Designing a minibinder against a DUF4402 domain protein

The surface this binder covers is made of strands and neighboring loops, where exposed backbone lies alongside aromatic and other nonpolar side chains. It belongs to a DUF4402 domain-containing protein from Massilia glaciei.

Target sequence: MPIRQAIRHPPRHHLGFRLCQPGRHASAGGDLAAVTGGEVVTPIAISSSTALSFAKFAARTGGCITVEPTGAVSAAGAVVSLAGSATTAATFAVTGDTNSTYSIGYADNNLTHTDTVTTMALALNSTVGTAGTSGGTTVATGTLSSGSQNIYVGGTLTVGSLQTPGVYYGTVTVTVEYN

Starting binder, 94 residues: SPEANIFFVMSFKHGGSIWFFMFQLPRPLDDPDALNEFIDELRKKVEKLNIPDERREKLYDLLRELEEAIANGGSPEEIMRKFAKFFDELEKAQ

Computed backbone of the complex, before any changes:
């Protein structure tokens, strides 16, 4: 009768700290044993360091102003960017498990005037890993090489003829989750 | 895990035209202590403005409304809207 090697599947033990057992001290100490049989997945996290800014511009008879993920600005139509103004792309730092892939969601709002009716439309663009020219689109996935990756977010504001003066407000929200 | 940039666009006059500039709120909306610290900074700036007392009192009222909204757990949109109202009144006062 041939004997096959039985392959034992070692159980994974979550060897958390043990509460006191009858007749046993809680282990305290100068020796931290590695967790046997399991690894904790690093929660994915995102933080912002640089904000998207179109800096200063004049609407005049209207058009668009674009900031690329590099921070470079261009304007179309009658919109004029103020010379020497410091436009920036947003930078979001993502951290988590090395080489895991993740999905990227973008939620934006039109900028809304305090009159609650007037808006400026904001369309986002992005690159991941390296700040670059987006081609007018966003990137929906990334990979945490060495446990991190940056998302660089630019945008295009559509600005109306004689855009209503005053204050506008809005948000750009980036959401990440593991695949 | 979401992360939000919060920003405002304000107008100003330059060279006979109306210009706009974008700025970010320098404190996160999910940190009430940081927001209240920023409101205190705004109150100090309002005190130093050379504006009529009636305008100054309106600005103080708006800052108190902001503090109340934060203390009552107001939504991010409500807090942004109240900051926008404050900045709009501030621009008008000058």
């Amino acid at each position: 009768m041939p004997i096959r090697q039985a392959i034992r599947h070692p159980p994974r033990h979550h060897l958390g700290f043990r509460l006191c057992q009858p007749g046993r001290h809680a282990s305290a100490g100068g020796d931290l044993a590695a967790v046997t049989g399991g690894e904790v997945v690093t929660p994915i996290a995102i933080s912002s360091s640089t904000a998207l800014s179109f800096a200063k511009f004049a609407a005049r008879t209207g058009g668009c102003i674009t900031v690329e993920p590099t921070g470079a600005v261009s304007a179309a139509g009658a919109v004029v960017s103020l010379a020497g103004s410091a436009t920036t792309a947003a930078t979001f730092a993502v951290t988590g498990d090395t080489n895991s892939t993740y999905s990227i969601g973008y939620a934006d709002n039109n900028l809304t005037h305090t009159d609650t009716v007037t808006t400026m439309a904001l369309a986002l663009n992005s690159t991941v890993g390296t700040a670059g020219t987006s081609g007018g689109t966003t990137v929906a996935t990334g990979t945490l090489s060495s446990g991190s990756q940056n998302i660089y977010v630019g945008g295009t504001l559509t600005v109306g003829s004689l855009q209503t003066p005053g204050v506008y407000y809005g948000t750009v929200t980036v959401t990440v989750e593991y695949n | 895990s979401p992360e939000a940039n919060i920003f405002f666009v304000m107008s100003f006059k330059h060279g006979g035209s109306i210009w706009f500039f974008m700025f970010q709120l320098p404190r996160p909306l999910d940190d009430p202590d940081a927001l209240n610290e920023f409101i205190d900074e705004l109150r100090k700036k309002v005190e130093k403005l050379n504006i009529p007392d009636e305008r100054r009192e309106k600005l103080y009222d708006l800052l108190r409304e902001l503090e109340e909204a934060i203390a009552n757990g107001g939504s991010p949109e409500e807090i942004m809207r109240k900051f926008a109202k404050f900045f709009d009144e501030l621009e008008k006062a000058q």

The binder's first strand pairs with the target's backbone from Gly166 to Val176, and its second pairs with Ala55 and Phe57. Its third helix rests over the target's Val167, Tyr169 and Thr171. All structures and effects on binding described here are computed, and none has been checked by experiment. Each candidate carries one substitution and is compared with the incumbent, the best design up to that point.

What happens with arginine in place of the binder's Met80, a helix residue lying against the target's Tyr169 and Thr171?

Prediction: The substitution is computed to be unfavorable, and no reliable bound arrangement emerges. Methionine offers a flexible, nonpolar cover for the tyrosine ring, and a charged group is probably harder to accommodate there.

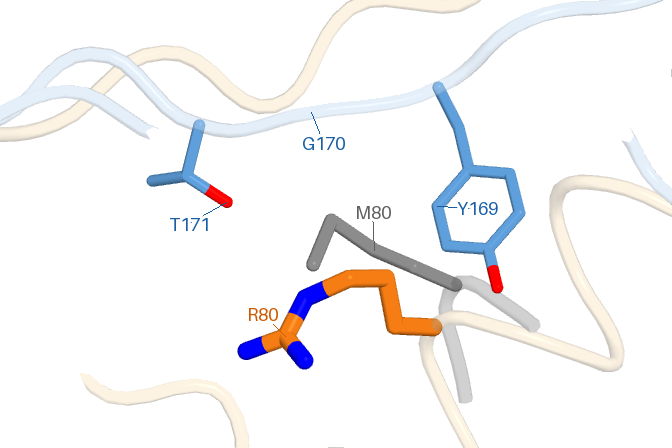
Arginine in place of Met80 near the target's Tyr169, Gly170 and Thr171, with the old side chain gray, the new one orange and target residues blue. Only one of the repeated predictions is pictured each time, with dashes for its possible hydrogen bonds; the description keeps to bonds found in a majority of the models.

One turn along the helix, the binder's Ala84 also touches the target's Tyr169. How does serine fare in its place?

Prediction: Small as it is, this change is predicted to be severely damaging, and the binder's placement becomes uncertain. Serine may put a hydroxyl where it lacks a hydrogen-bond partner, and it generally supports a helix less well than alanine.

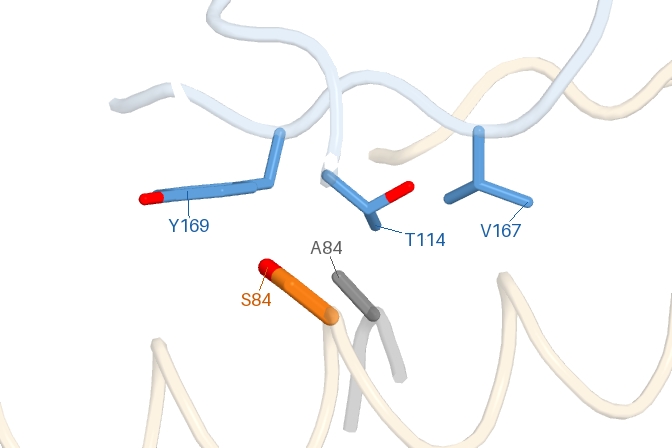
Serine in place of Ala84, with the target's Thr114, Val167 and Tyr169.

The binder's Asp88 sits against the target's Val167. What is the effect of tyrosine in its place?

Prediction: Tyrosine is computed to be unfavorable, with no dependable model of the complex. An aromatic ring might seem a natural neighbor for valine, but this part of the helix may lack room for it.

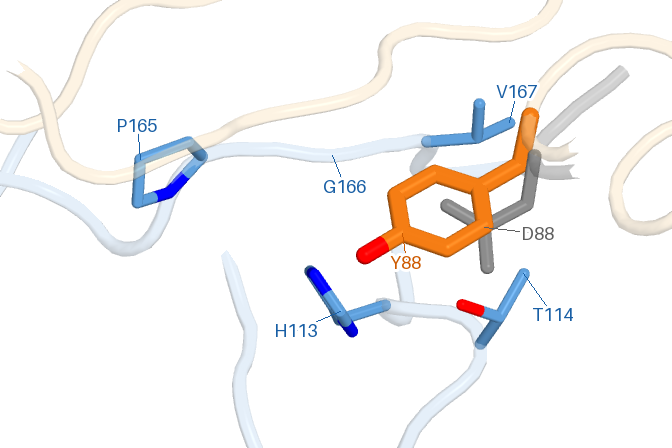
Tyrosine in place of Asp88, with the target's His113, Thr114, Pro165, Gly166 and Val167.

And what about proline in place of the same Asp88, beside the target's Val167?

Prediction: This candidate is also predicted to be damaging, again without a trustworthy docking position. Proline lacks the backbone hydrogen that a helix uses for bonding and may distort it. Both replacements also remove a negative charge, so a shared cause is possible.

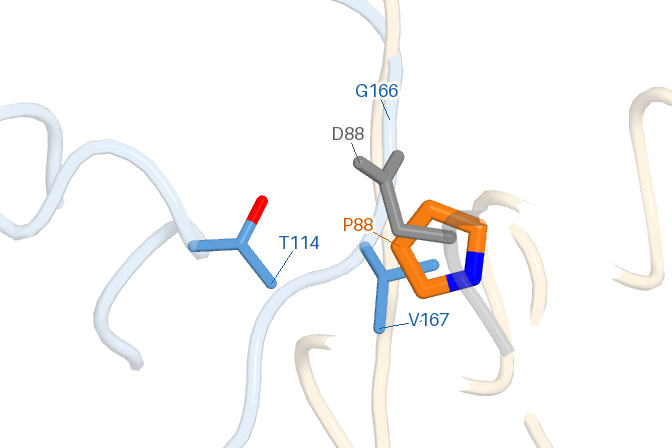
Proline in place of Asp88, with the target's Thr114, Gly166 and Val167.

Gly15 lies in a binder loop and makes no lasting contact with the target. What does aspartate do in its place?

Prediction: The substitution is predicted to be tolerated, with essentially no change, and the incumbent stays. Aspartate also stays clear of the target, which may be why it matters little. Elsewhere, the binder's Ser1 loses its backbone bond to Val176, while Ala4 and Asn5 lose touch with the target's Thr173 and Phe92, respectively.

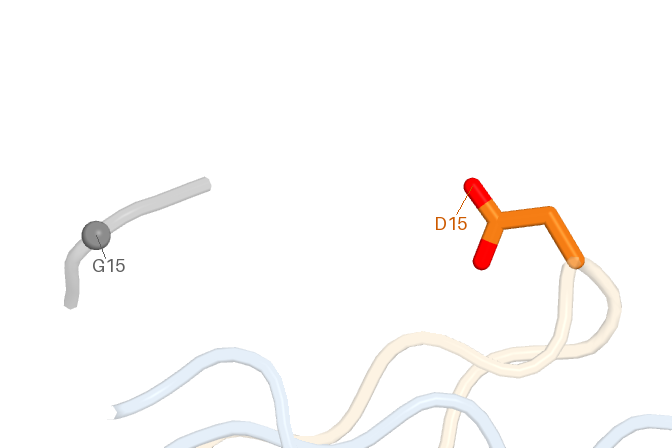
Aspartate in place of Gly15, with no target residue near enough to be drawn.

The binder's Ser1 forms a backbone hydrogen bond with the target's Val176. What follows from alanine in its place?

Prediction: The result is computed to be unfavorable, and the binder cannot be placed with confidence. Alanine could form the same backbone bond, so the known contact does not explain this.

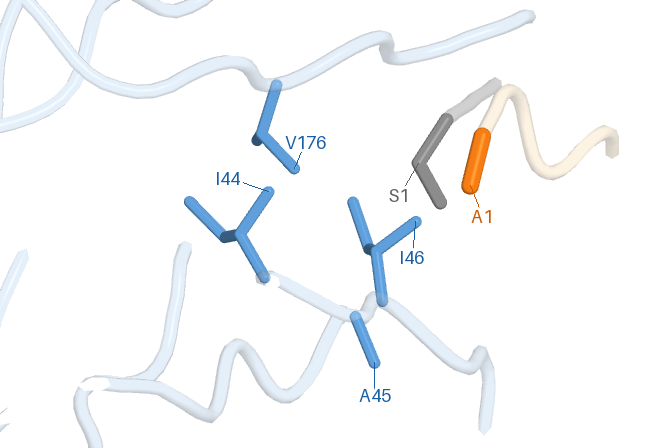
Alanine in place of Ser1, with the target's Ile44, Ala45, Ile46 and Val176.

In the binder's first strand, Val9 touches the target's Leu111 and pairs with the backbone of Tyr168. How does isoleucine in its place compare?

Prediction: Isoleucine is predicted to be tolerated, about level with the incumbent, and is not kept. It only grazes the target's Val167, Tyr168 and Tyr169, and the binder shifts. The binder's Pro2 takes over the Val176 bond from Ser1 and meets Ile44, while its Glu3 trades Ile46 and Ser47 for Thr173. The new contacts may offset those lost.

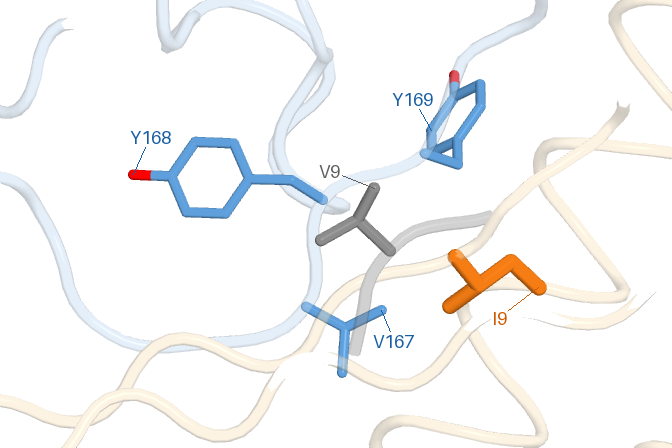
Isoleucine in place of Val9, with the target's Val167, Tyr168 and Tyr169.

Next door, the binder's Phe8 leans on the target's Tyr169. What comes of methionine in its place?

Prediction: The effect is computed to be strongly unfavorable, leaving no convincing bound structure. Methionine is nonpolar too, which suggests that the flat, rigid shape of phenylalanine matters beside the target's ring.

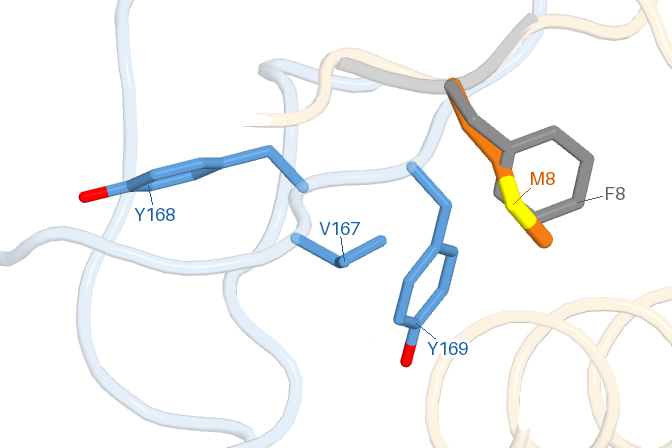
Methionine in place of Phe8, with the target's Val167, Tyr168 and Tyr169.

His14, at the end of the binder's first strand, just brushes the target's Leu82. What about glutamate in its place?

Prediction: Glutamate is predicted to be highly advantageous, and this candidate becomes the incumbent. The new side chain makes no lasting target contact. Elsewhere, the binder's Val9 reaches Met120 and its Glu77 reaches Tyr169, while Ile6 loses the target's Thr171 and Phe20 loses Tyr168. The benefit may be indirect, through charge or the seating of the strands, but the contacts do not settle it.

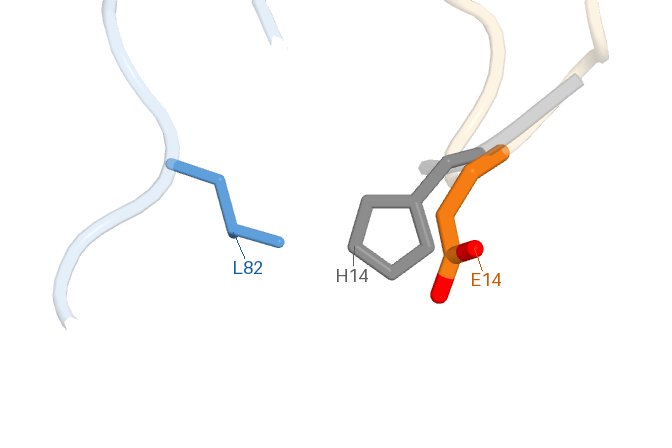
Glutamate in place of His14, with the target's Leu82.

With Glu14 retained, what happens with proline in place of Trp19, which extends from the binder's second strand onto the target's Phe57, Ala58 and Leu82?

Prediction: A strongly unfavorable effect is computed. Proline keeps no stable contact with the target, and the binder adopts a different position. Losing the broad indole surface and disturbing the strand's backbone probably both contribute.

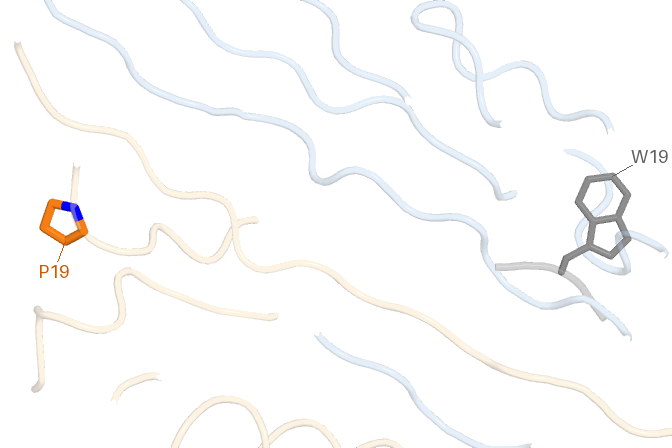
Proline in place of Trp19, with no target residue within drawing range.

The binder's Met10 rests on the target's Val167. What is the outcome with tyrosine in its place?

Prediction: Tyrosine is predicted to be very damaging. It still touches Val167, and the binder's Trp19 gains the target's Lys56, but Val9 loses Met120. A rigid ring may fit less well than flexible methionine, though these modest contact changes hardly account for so large a setback.

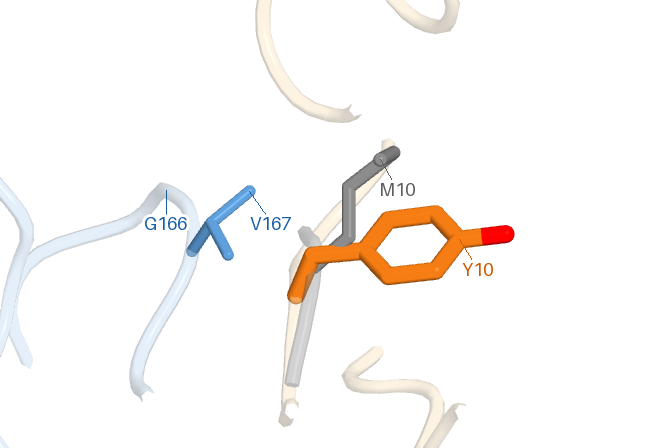
Tyrosine in place of Met10, with the target's Gly166 and Val167.

The binder's Glu3 touches the target's Ile46, Ser47, Ser48 and Phe92, and hydrogen-bonds to the backbones of Ser48 and Val174. How does alanine perform in its place?

Prediction: This substitution is computed to be favorable and joins Glu14 in a new incumbent. Alanine gives up Ser48 but keeps the other contacts, including the Val174 pairing. The binder's Ser1 gains a hydrogen bond to the backbone of Ile46, and its Asn5 gains one to that of Leu52 while leaving Phe92. A small, uncharged side chain plausibly suits this largely nonpolar spot better than a carboxylate.

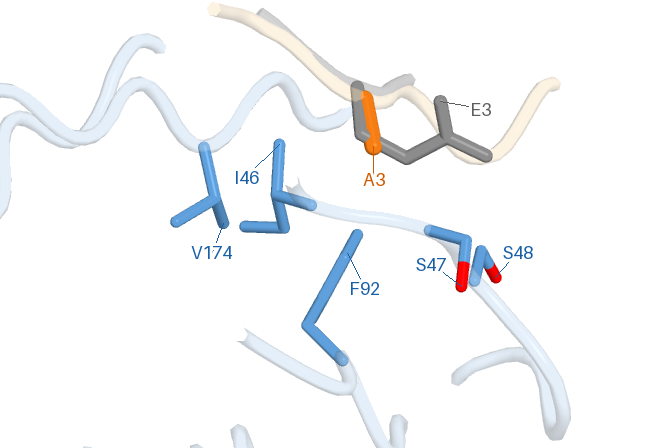
Alanine in place of Glu3, with the target's Ile46, Ser47, Ser48, Phe92 and Val174.

The binder's Phe20 pairs with the backbone of the target's Phe57 and nestles among Phe57, Met120, Gln163 and Tyr168. What does histidine in its place bring?

Prediction: The swap is predicted to be severely damaging. Histidine only skims the target's Ala55 and Lys56, and the binder moves. Its Ser11 loses a hydrogen bond to Gly166, while Phe12 and Ile18 lose the target's Lys56 and Pro165, respectively. The smaller, polar ring is probably a poor anchor in this mostly hydrophobic pocket.

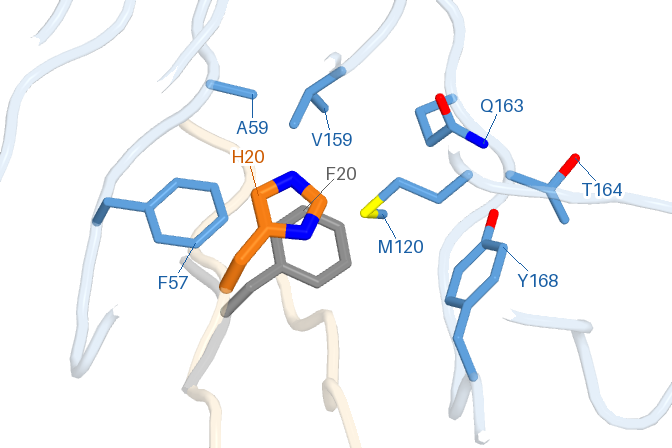
Histidine in place of Phe20, with the target's Phe57, Ala59, Met120, Val159, Gln163, Thr164 and Tyr168.

Returning to the binder's Phe8 and its contact with the target's Tyr169, how does tyrosine fare in that position?

Prediction: Tyrosine is computed to be strongly unfavorable. It still meets Tyr169, and the only contact lost is the bond from the binder's Ser1 to Ile46, which explains little. Taken with the methionine candidate, this suggests a site that needs phenylalanine's shape and cannot easily accommodate an added hydroxyl.

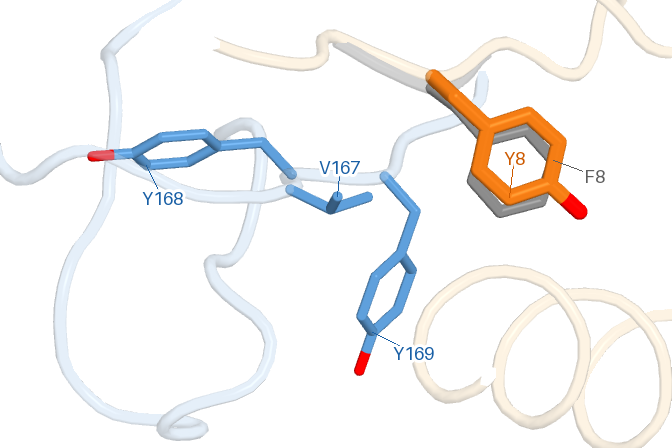
Tyrosine in place of Phe8, with the target's Val167, Tyr168 and Tyr169.

On the third helix, the binder's Lys85 lies against the target's Thr114. What is the effect of leucine in its place?

Prediction: Leucine is predicted to be advantageous and is carried forward. It keeps the Thr114 contact, while the binder's Arg81 gains a hydrogen bond to that residue's backbone and a contact with Thr116. A helix-friendly, nonpolar side chain may help the helix settle against this target loop.

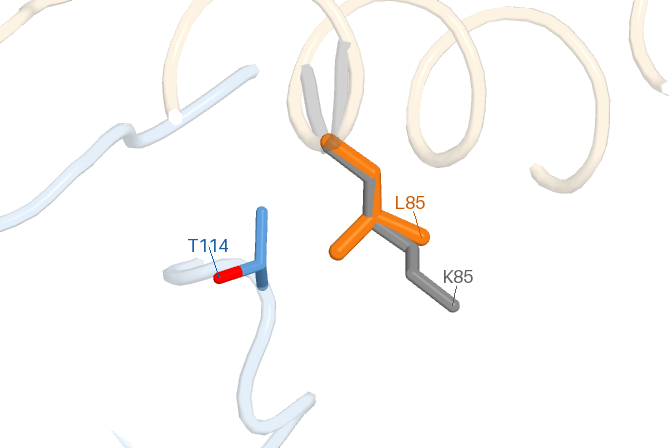
Leucine in place of Lys85, with the target's Thr114.

The best design overall therefore has alanine in place of Glu3, glutamate in place of His14 and leucine in place of Lys85. Its interface is modeled with confidence, and it is predicted to be far better than the starting binder.

Final sequence: SPAANIFFVMSFKEGGSIWFFMFQLPRPLDDPDALNEFIDELRKKVEKLNIPDERREKLYDLLRELEEAIANGGSPEEIMRKFALFFDELEKAQ

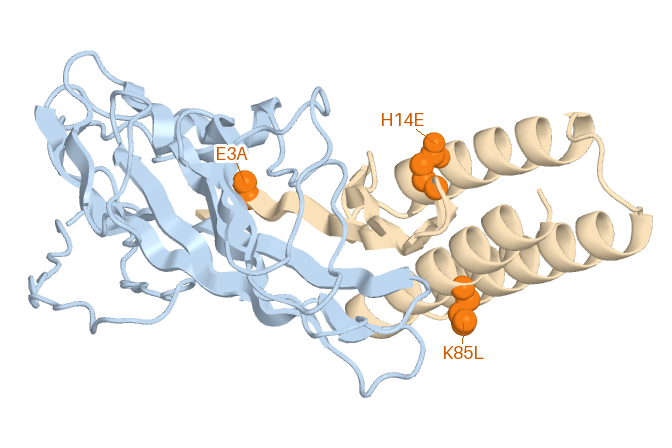
The final complex, with the target pale blue, the binder pale orange and the side chains that differ from the start as orange spheres.

What does this target want from a binder? The predictions favor two strands that pair with its exposed backbone, supported by closely fitting nonpolar side chains. On the binder, that means phenylalanine at 20 for the pocket around the target's Phe57, Met120 and Tyr168, and tryptophan at 19 over Phe57, Ala58 and Leu82. The target's Val167 and Tyr169 are best covered by the binder's Phe8, Met10, Met80 and Ala84, with Asp88 retained alongside.

The predictions also favor a small alanine at binder position 3, leucine at 85, glutamate at 14 and the original serine at 1, while positions 9 and 15 allow some latitude. They argue against proline at 19 or 88, tyrosine at 8, 10 or 88, methionine at 8, and more polar replacements at 20, 80 or 84.